# Covering a Mixed Surface on a SnoaL-like Enzyme

How does a small helical protein bind a stretch of β-strands where oily and charged side chains lie side by side? Covering the oily ones frees them from water, but covering the charged ones takes away water they would rather keep.

Our target, a putative SnoaL-like aldol condensation-catalyzing enzyme from Bacteroidota, has this sequence: MDNKIFITEGFKKIFGTAEFDEAFLRQLFDTSYIQHVDGKTMGLEEFIQHMKLLKERTQSIHVDFRSVITEGEIVFSNHVVEALMKDGSSSVIQVIAEFRINNGKVYYCDELTHLISGDAASRDLGSAH

We start from a 71-residue minibinder: MKKLSVRDYREYFQVLKRGKLELLESGDKEAARARAFQALRDKADELARRNGMSPEEVARQLRMLTEGMLQ

Predicted complex (target, then binder):
């Protein structure tokens, strides 16, 4: 599978449903997964709990991949996350990320986030918190 | 047309990351932003020389990584 499509389709499935799907996350991300978001680090289990919380708080999430560059196991993306919270607030967050993929699983992500618009309290949503 | 490699993007991303983290921690956002942009310009110039590319073409290809991030 093309790693560009692997990342973009994976995110579409993660965010395209209202329900939290832990089994799908464990299928997509390796047990050794490490994520950096604006210099803060988390492993797979913390990431899964963060995604669970995200799904509980959001009504809908849309992800727009503005640019994706891939070579070998590495994918760089510039994507925008638009989240509508259940409390009616919203945010638009730009994310630039490096993903590393091996054996059909993501094992590393390093991302930087920028709040384009919305409530600062919603900022953690674009960072996968 | 010549294209930057993933290694080139990764090197640039690390400079951007350093600048962003400094900006987030800095009490003087204007000065931190200026230093970050200078470091990015310096890296872009290095990439242009290394790849035999014009500065304008490198800037265009790297725009995906810099637009908005240091605001």
């Amino acid at each position: 599978m093309d790693n560009k499509i692997f990342i973009t389709e994976g995110f579409k499935k993660i965010f395209g449903t209202a329900e939290f799907d832990e089994a799908f996350l464990r299928q997509l991300f390796d047990t050794s997964y490490i994520q950096h978001v604006d210099g803060k680090t988390m492993g797979l289990e913390e990431f899964i709990q963060h995604m669970k919380l995200l799904k509980e708080r959001t009504q809908s999430i849309h992800v727009d991949f503005r640019s994706v560059i891939t070579e070998g196991e590495i994918v760089f993306s510039n994507h925008v996350v638009e989240a509508l919270m259940k409390d009616g607030s919203s945010s638009v967050i730009q994310v630039i990320a490096e993903f590393r993929i091996n054996n059909g699983k993501v094992y590393y992500c390093d991302e930087l986030t920028h709040l384009i618009s919305g409530d600062a309290a919603s900022r953690d949503l674009g960072s996968a918190h | 047309m010549k294209k930057l490699s993933v290694r080139d993007y990764r090197e640039y991303f690390q400079v951007l990351k350093r600048g962003k983290l400094e900006l987030l921690e800095s009490g003087d956002k204007e000065a931190a932003r200026a230093r970050a942009f200078q470091a990015l310009r310096d890296k872009a110039d290095e990439l242009a020389r290394r790849n035999g590319m014009s500065p304008e073409e490198v800037a265009r290809q790297l725009r995906m990584l810099t637009e908005g991030m240091l605001q």

Every structure and binding effect here is a computational prediction, not a measurement. Each step makes substitutions in the best design so far, which we call the reference, and they carry forward only if they improve on it.

## Along the first helix

We begin with Tyr9Glu, after which predicted binding is far worse than that of the reference. The binder's tyrosine rests against the target's Ile69 and Phe76, whereas the glutamate variant cannot be placed on the target with confidence. A likely reason is that a carboxylate makes a poor cover for hydrophobic side chains.

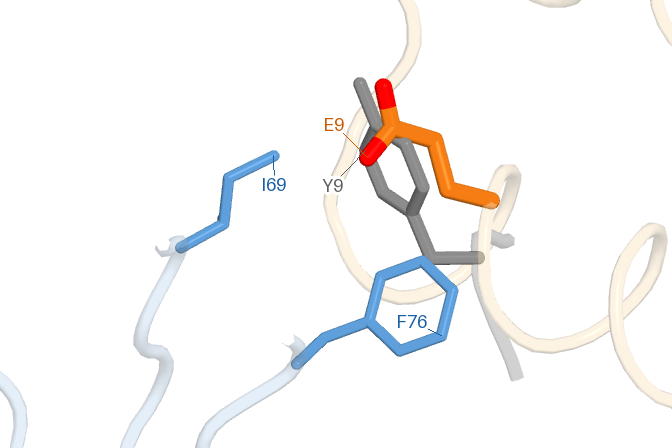
Tyr9Glu beside target Ile69 and Phe76, with the old side chain gray, the new one orange and target residues blue. Each close-up shows one of several predicted models, with close polar atoms joined by dashes; only those that persist from model to model count as bonds in the text.

According to the structural model, Leu24Phe decreases binding. The leucine leans on Asp38 in a target loop. Phenylalanine finds no lasting partner, and the binder's Leu21 loses the target's Gly39, so the ring may sit awkwardly beside this loop.

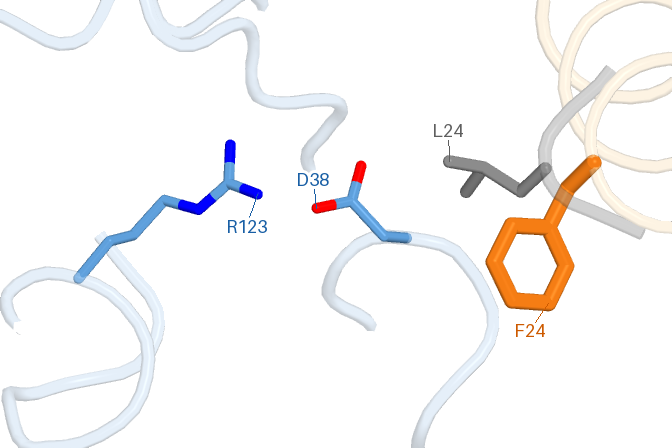
Leu24Phe with target Asp38 and Arg123.

## The third helix and the strands

With Met64Thr and Gln71Thr applied, binding is expected to be reduced. Met64 lies across the target's Ser67, Ile69, Ser77 and Asn78, while threonine keeps only the backbone hydrogen bond to Asn78. In the binder's tail, Thr71 hydrogen-bonds to target His114, where glutamine packed. Lost packing at 64 is a plausible cause, but we cannot separate the two substitutions.

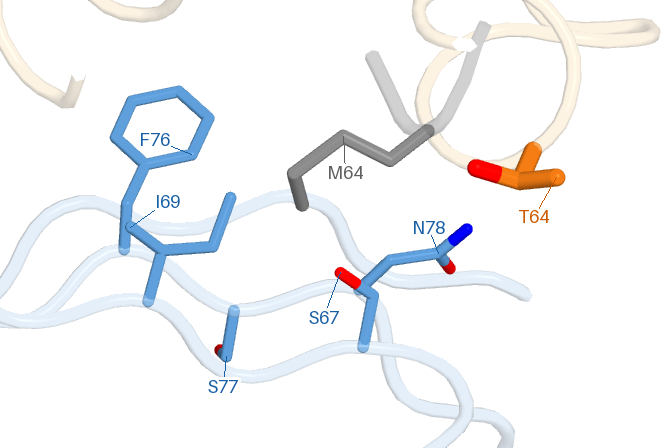
Met64Thr with target Ser67, Ile69, Phe76, Ser77 and Asn78.

Relative to the reference, Met64Phe is predicted to bind about the same. The ring exchanges the target's Ser77 for Phe76 and keeps the other contacts, apparently an even trade. Met64 stays.

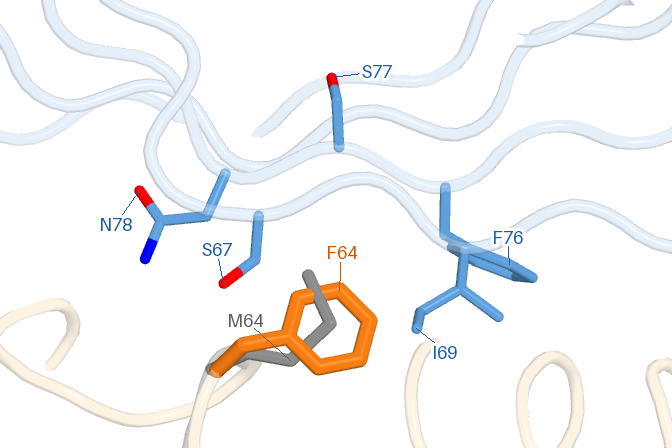
Met64Phe with target Ser67, Ile69, Phe76, Ser77 and Asn78.

The Met64Ile variant is modelled as a roughly equivalent binder. Isoleucine covers less than methionine, but still meets the target's Ser67 and Ile69 and keeps the backbone bond to Asn78. Hydrophobic side chains of several shapes seem to serve here.

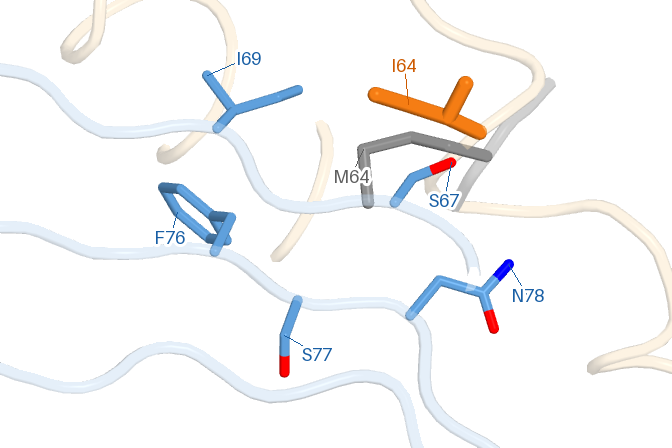
Met64Ile with target Ser67, Ile69, Phe76, Ser77 and Asn78.

## The middle of the first helix

Introduced into the reference, Leu16Gln produces a computed loss in binding. Both side chains touch the target's Leu112, so the contacts alone do not explain it. Perhaps an amide gives up water there and gets no hydrogen bond in return.

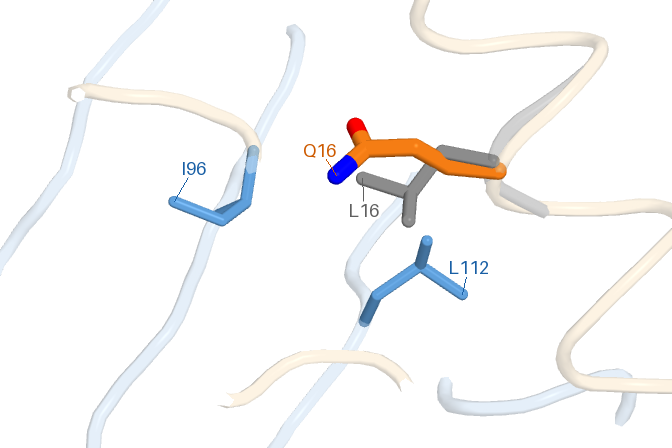
Leu16Gln with target Ile96 and Leu112.

After Arg10Val and Lys17Ala, predicted binding is far worse than the reference's. The binder's Arg10 forms a salt bridge with target Glu98, and its Lys17 another with target Asp110. The short replacements still touch the target's Ile74 and Leu112, respectively, but both bridges disappear, as does Arg10's contact with target Phe76. Charge pairing probably matters, though each bridge's share is unknown.

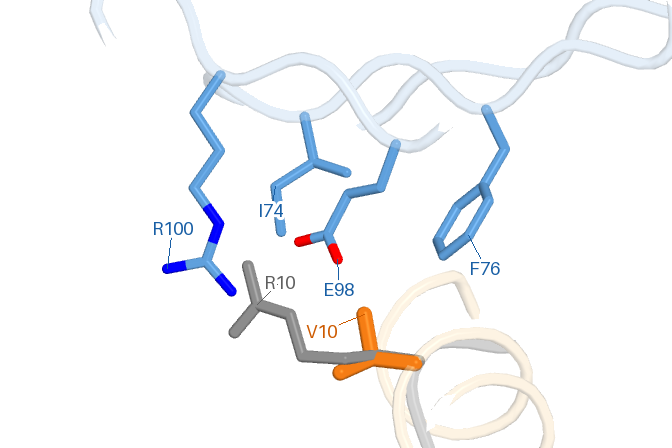
Arg10Val with target Ile74, Phe76, Glu98 and Arg100.

## Around the tail

The model has Arg10Met with Met69Asp decreasing binding. Met10 keeps arginine's packing against target Ile74 and Phe76 but cannot pair with Glu98. The binder's Met69 nestles among the target's Gln94, Ile96, Leu112, Thr113 and His114, which aspartate only grazes. The missing bridge, the charge beside a partly oily patch, or both could be responsible.

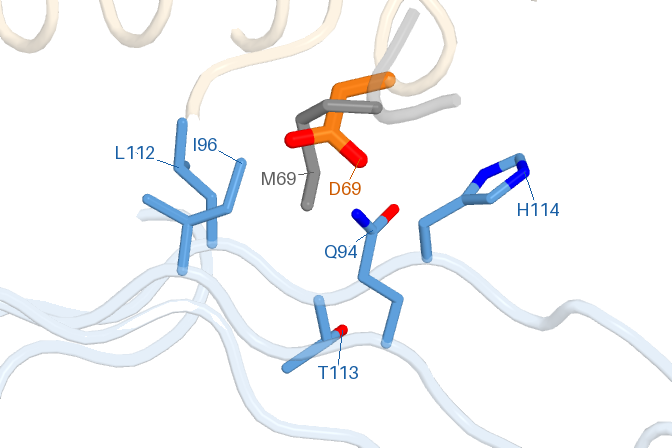
Met69Asp with target Gln94, Ile96, Leu112, Thr113 and His114.

With Met64Phe and Gly68Asn applied, binding is predicted to be enhanced, and this becomes the reference. Gly68 offers only a backbone hydrogen bond to target His114. Asparagine keeps it, packs against His114 and Gln94, and hydrogen-bonds to Gln94, although the binder's Glu67 loses its own backbone bond to that residue. Phe64 makes the same contacts as it did alone, when little changed, so the gain probably comes from Asn68, at least in this pairing.

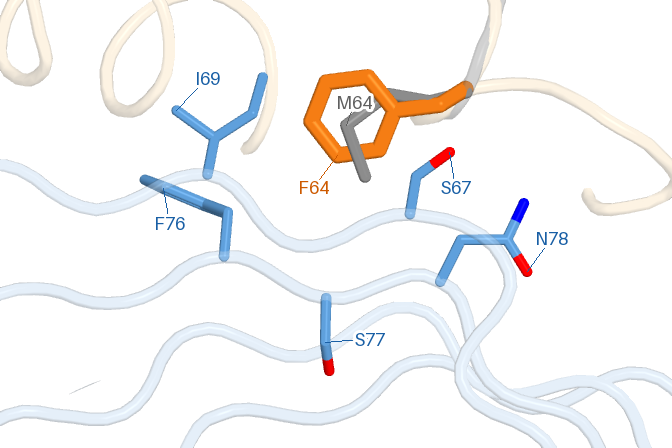
Met64Phe with target Ser67, Ile69, Phe76, Ser77 and Asn78.

Relative to this new reference, Leu65Ile is expected to bind worse. This third-helix leucine brushes the target's Phe76 and Ile96, and isoleucine brushes only Ile96. So faint a difference hardly explains the result; branching next to the backbone may suit this helix less well.

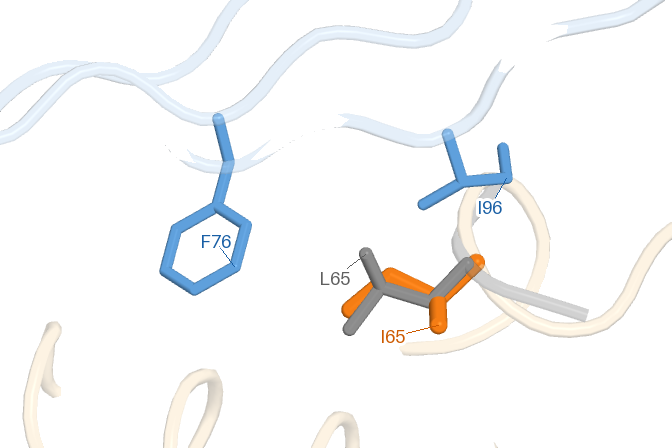
Leu65Ile with target Phe76 and Ile96.

## The first helix, from end to end

The variant with Lys17Trp and Leu24Arg is modelled as a far weaker binder. Tryptophan still touches target Leu112, but the salt bridge to Asp110 becomes a hydrogen bond. Leu24 has no steady partner in this reference, whereas arginine bonds to the backbone of target Asp38. Meanwhile the binder's Leu21 loses its hold on that loop. The new hydrogen bonds apparently fail to repay what is lost.

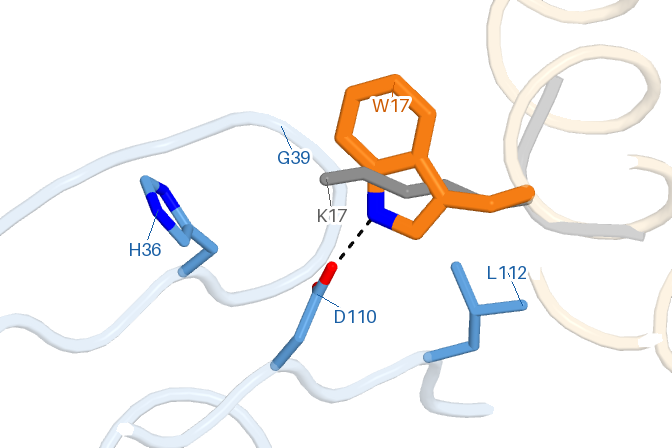
Lys17Trp with target His36, Gly39, Asp110 and Leu112.

Introduced alone, Leu21Ala produces a predicted loss in binding. Leucine reaches the target's Asp38 and Gly39, and alanine makes no lasting contact. Glycine leaves the backbone open to close packing, and a methyl group is presumably too short to take advantage.

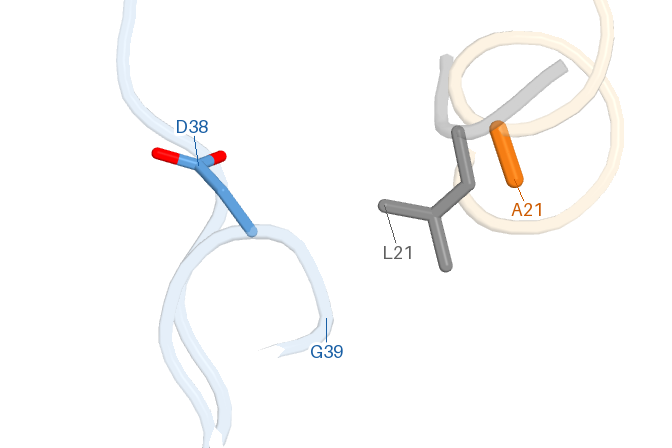
Leu21Ala with target Asp38 and Gly39.

Computed binding after Phe13Trp and Leu24Met is far worse than the reference's. The binder's Phe13 sits centrally, on the target's Phe76, Ile96, Asp110 and Leu112. Tryptophan keeps these and adds a hydrogen bond to Glu98, while Met24 touches target Asp38. However, the binder's Lys20 loses its bond to the backbone of target Thr113. The contacts do not account for so large a drop. Crowding by the bigger ring is possible, but neither substitution is tested alone.

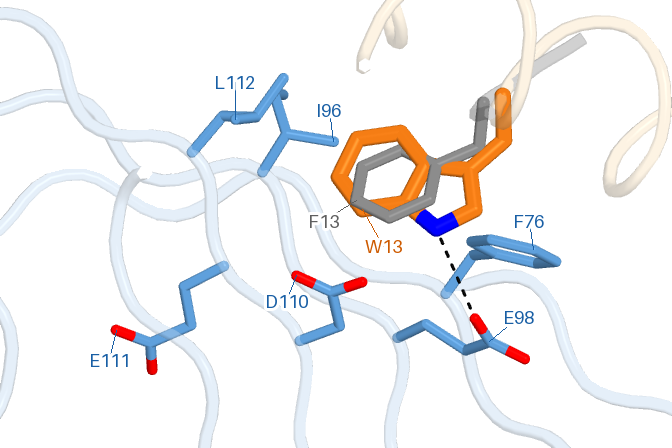
Phe13Trp with target Phe76, Ile96, Glu98, Asp110 and Leu112.

According to the model, Val6Ile increases binding, and we carry it forward. The binder's valine touches the target's Glu71 and Ile74, with a backbone hydrogen bond to Glu71. Isoleucine preserves all this and also reaches Phe76. One extra carbon seems to cover the hydrophobic patch more fully.

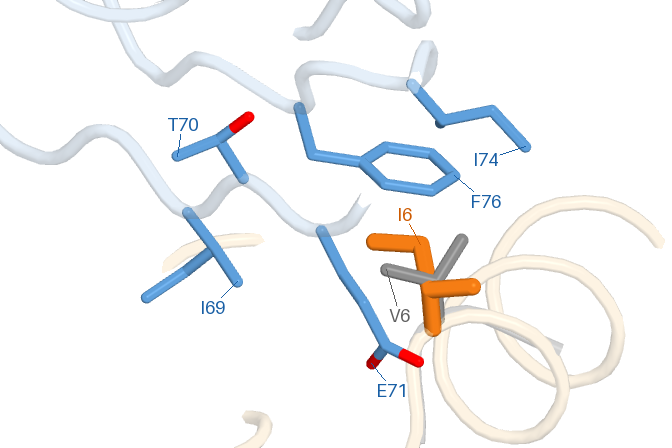
Val6Ile with target Ile69, Thr70, Glu71, Ile74 and Phe76.

With Leu24Gln applied, predicted binding is roughly maintained, and the reference keeps leucine. Either side chain merely skims target Asp38. The same exchange was costly at binder position 16, which suggests that 24 lies nearer the rim, where an amide can stay wet.

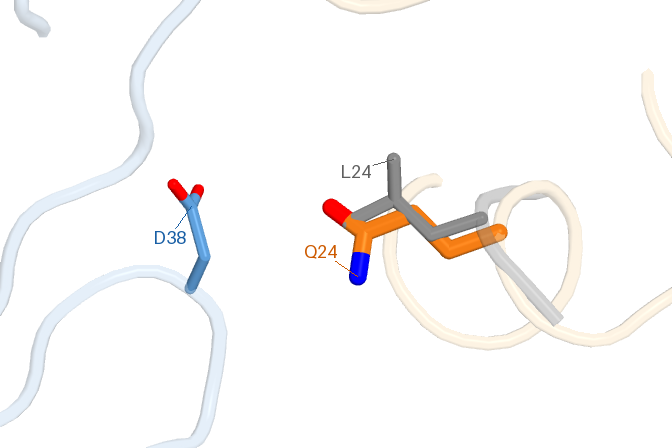
Leu24Gln with target Asp38.

## The patch beside the target's Ile96

Relative to the reference, the binder's Met69Ile is predicted to bind better, and it is kept. Isoleucine retains the target's Gln94, Ile96, Leu112 and Thr113 but lets go of His114, as does the binder's Asn68. The binder's Leu65 now settles against target Phe76. That shift may help, as may a stiffer side chain with less freedom to lose on binding.

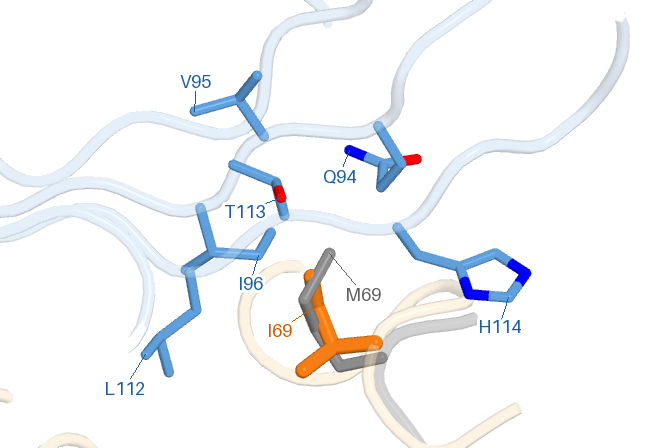
Met69Ile with target Gln94, Ile96, Leu112, Thr113 and His114.

Set against that reference, the variant with Arg10Lys and Ile69Tyr is modelled as a far weaker binder. Lysine still lies on the target's Ile74 and Phe76, but loses the bridge to Glu98 while remaining near the positive Arg100. Tyrosine makes no stable contact with the patch that isoleucine occupied, and the binder's Leu65 leaves target Phe76. Either substitution could contribute.

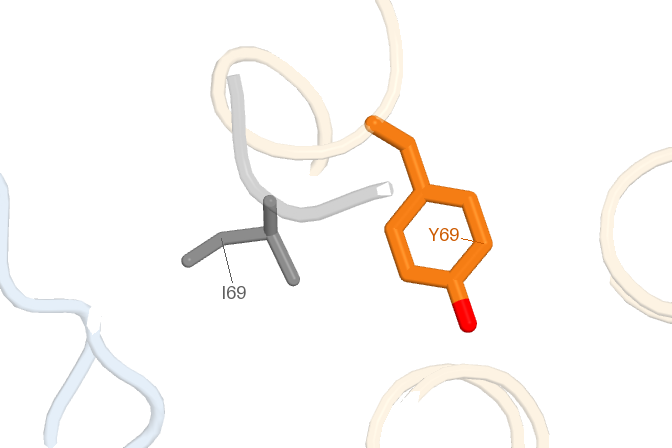
Ile69Tyr, with the previous binder overlaid on the new pose.

## The whole interface

The best design carries Val6Ile, Met64Phe, Gly68Asn and Met69Ile. It is predicted to bind far better than the start, through a confidently modelled interface.

Here is its sequence: MKKLSIRDYREYFQVLKRGKLELLESGDKEAARARAFQALRDKADELARRNGMSPEEVARQLRFLTENILQ

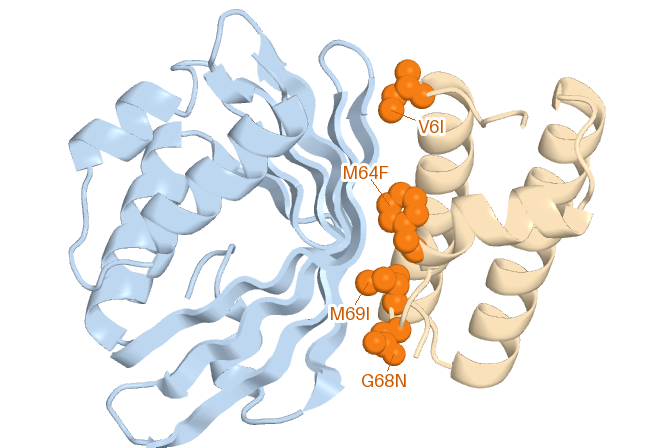
The final complex, target pale blue and binder pale orange, with side chains that differ from the start as orange spheres.

So what does this target want? The predictions favor hydrophobic cover for its strands: binder Ile6, Tyr9 and Phe13 around target Phe76, and binder Leu16 on target Leu112. Binder Leu21 extends that cover to the target's Asp38–Gly39 loop. They also favor keeping the binder's Arg10 and Lys17 paired with the target's Glu98 and Asp110, although the evidence for these two, as for Phe13, comes from double substitutions.

Toward the binder's tail, the predictions favor methionine, phenylalanine or isoleucine at 64, leucine at 65, asparagine at 68 to bond with target Gln94, and isoleucine at 69. They argue against glutamate at binder position 9, glutamine at 16, alanine at 21 and phenylalanine at 24, and less certainly against tryptophan at 13 or 17, threonine at 64, and aspartate or tyrosine at 69. Overall, they favor close hydrophobic fit with the salt bridges left intact.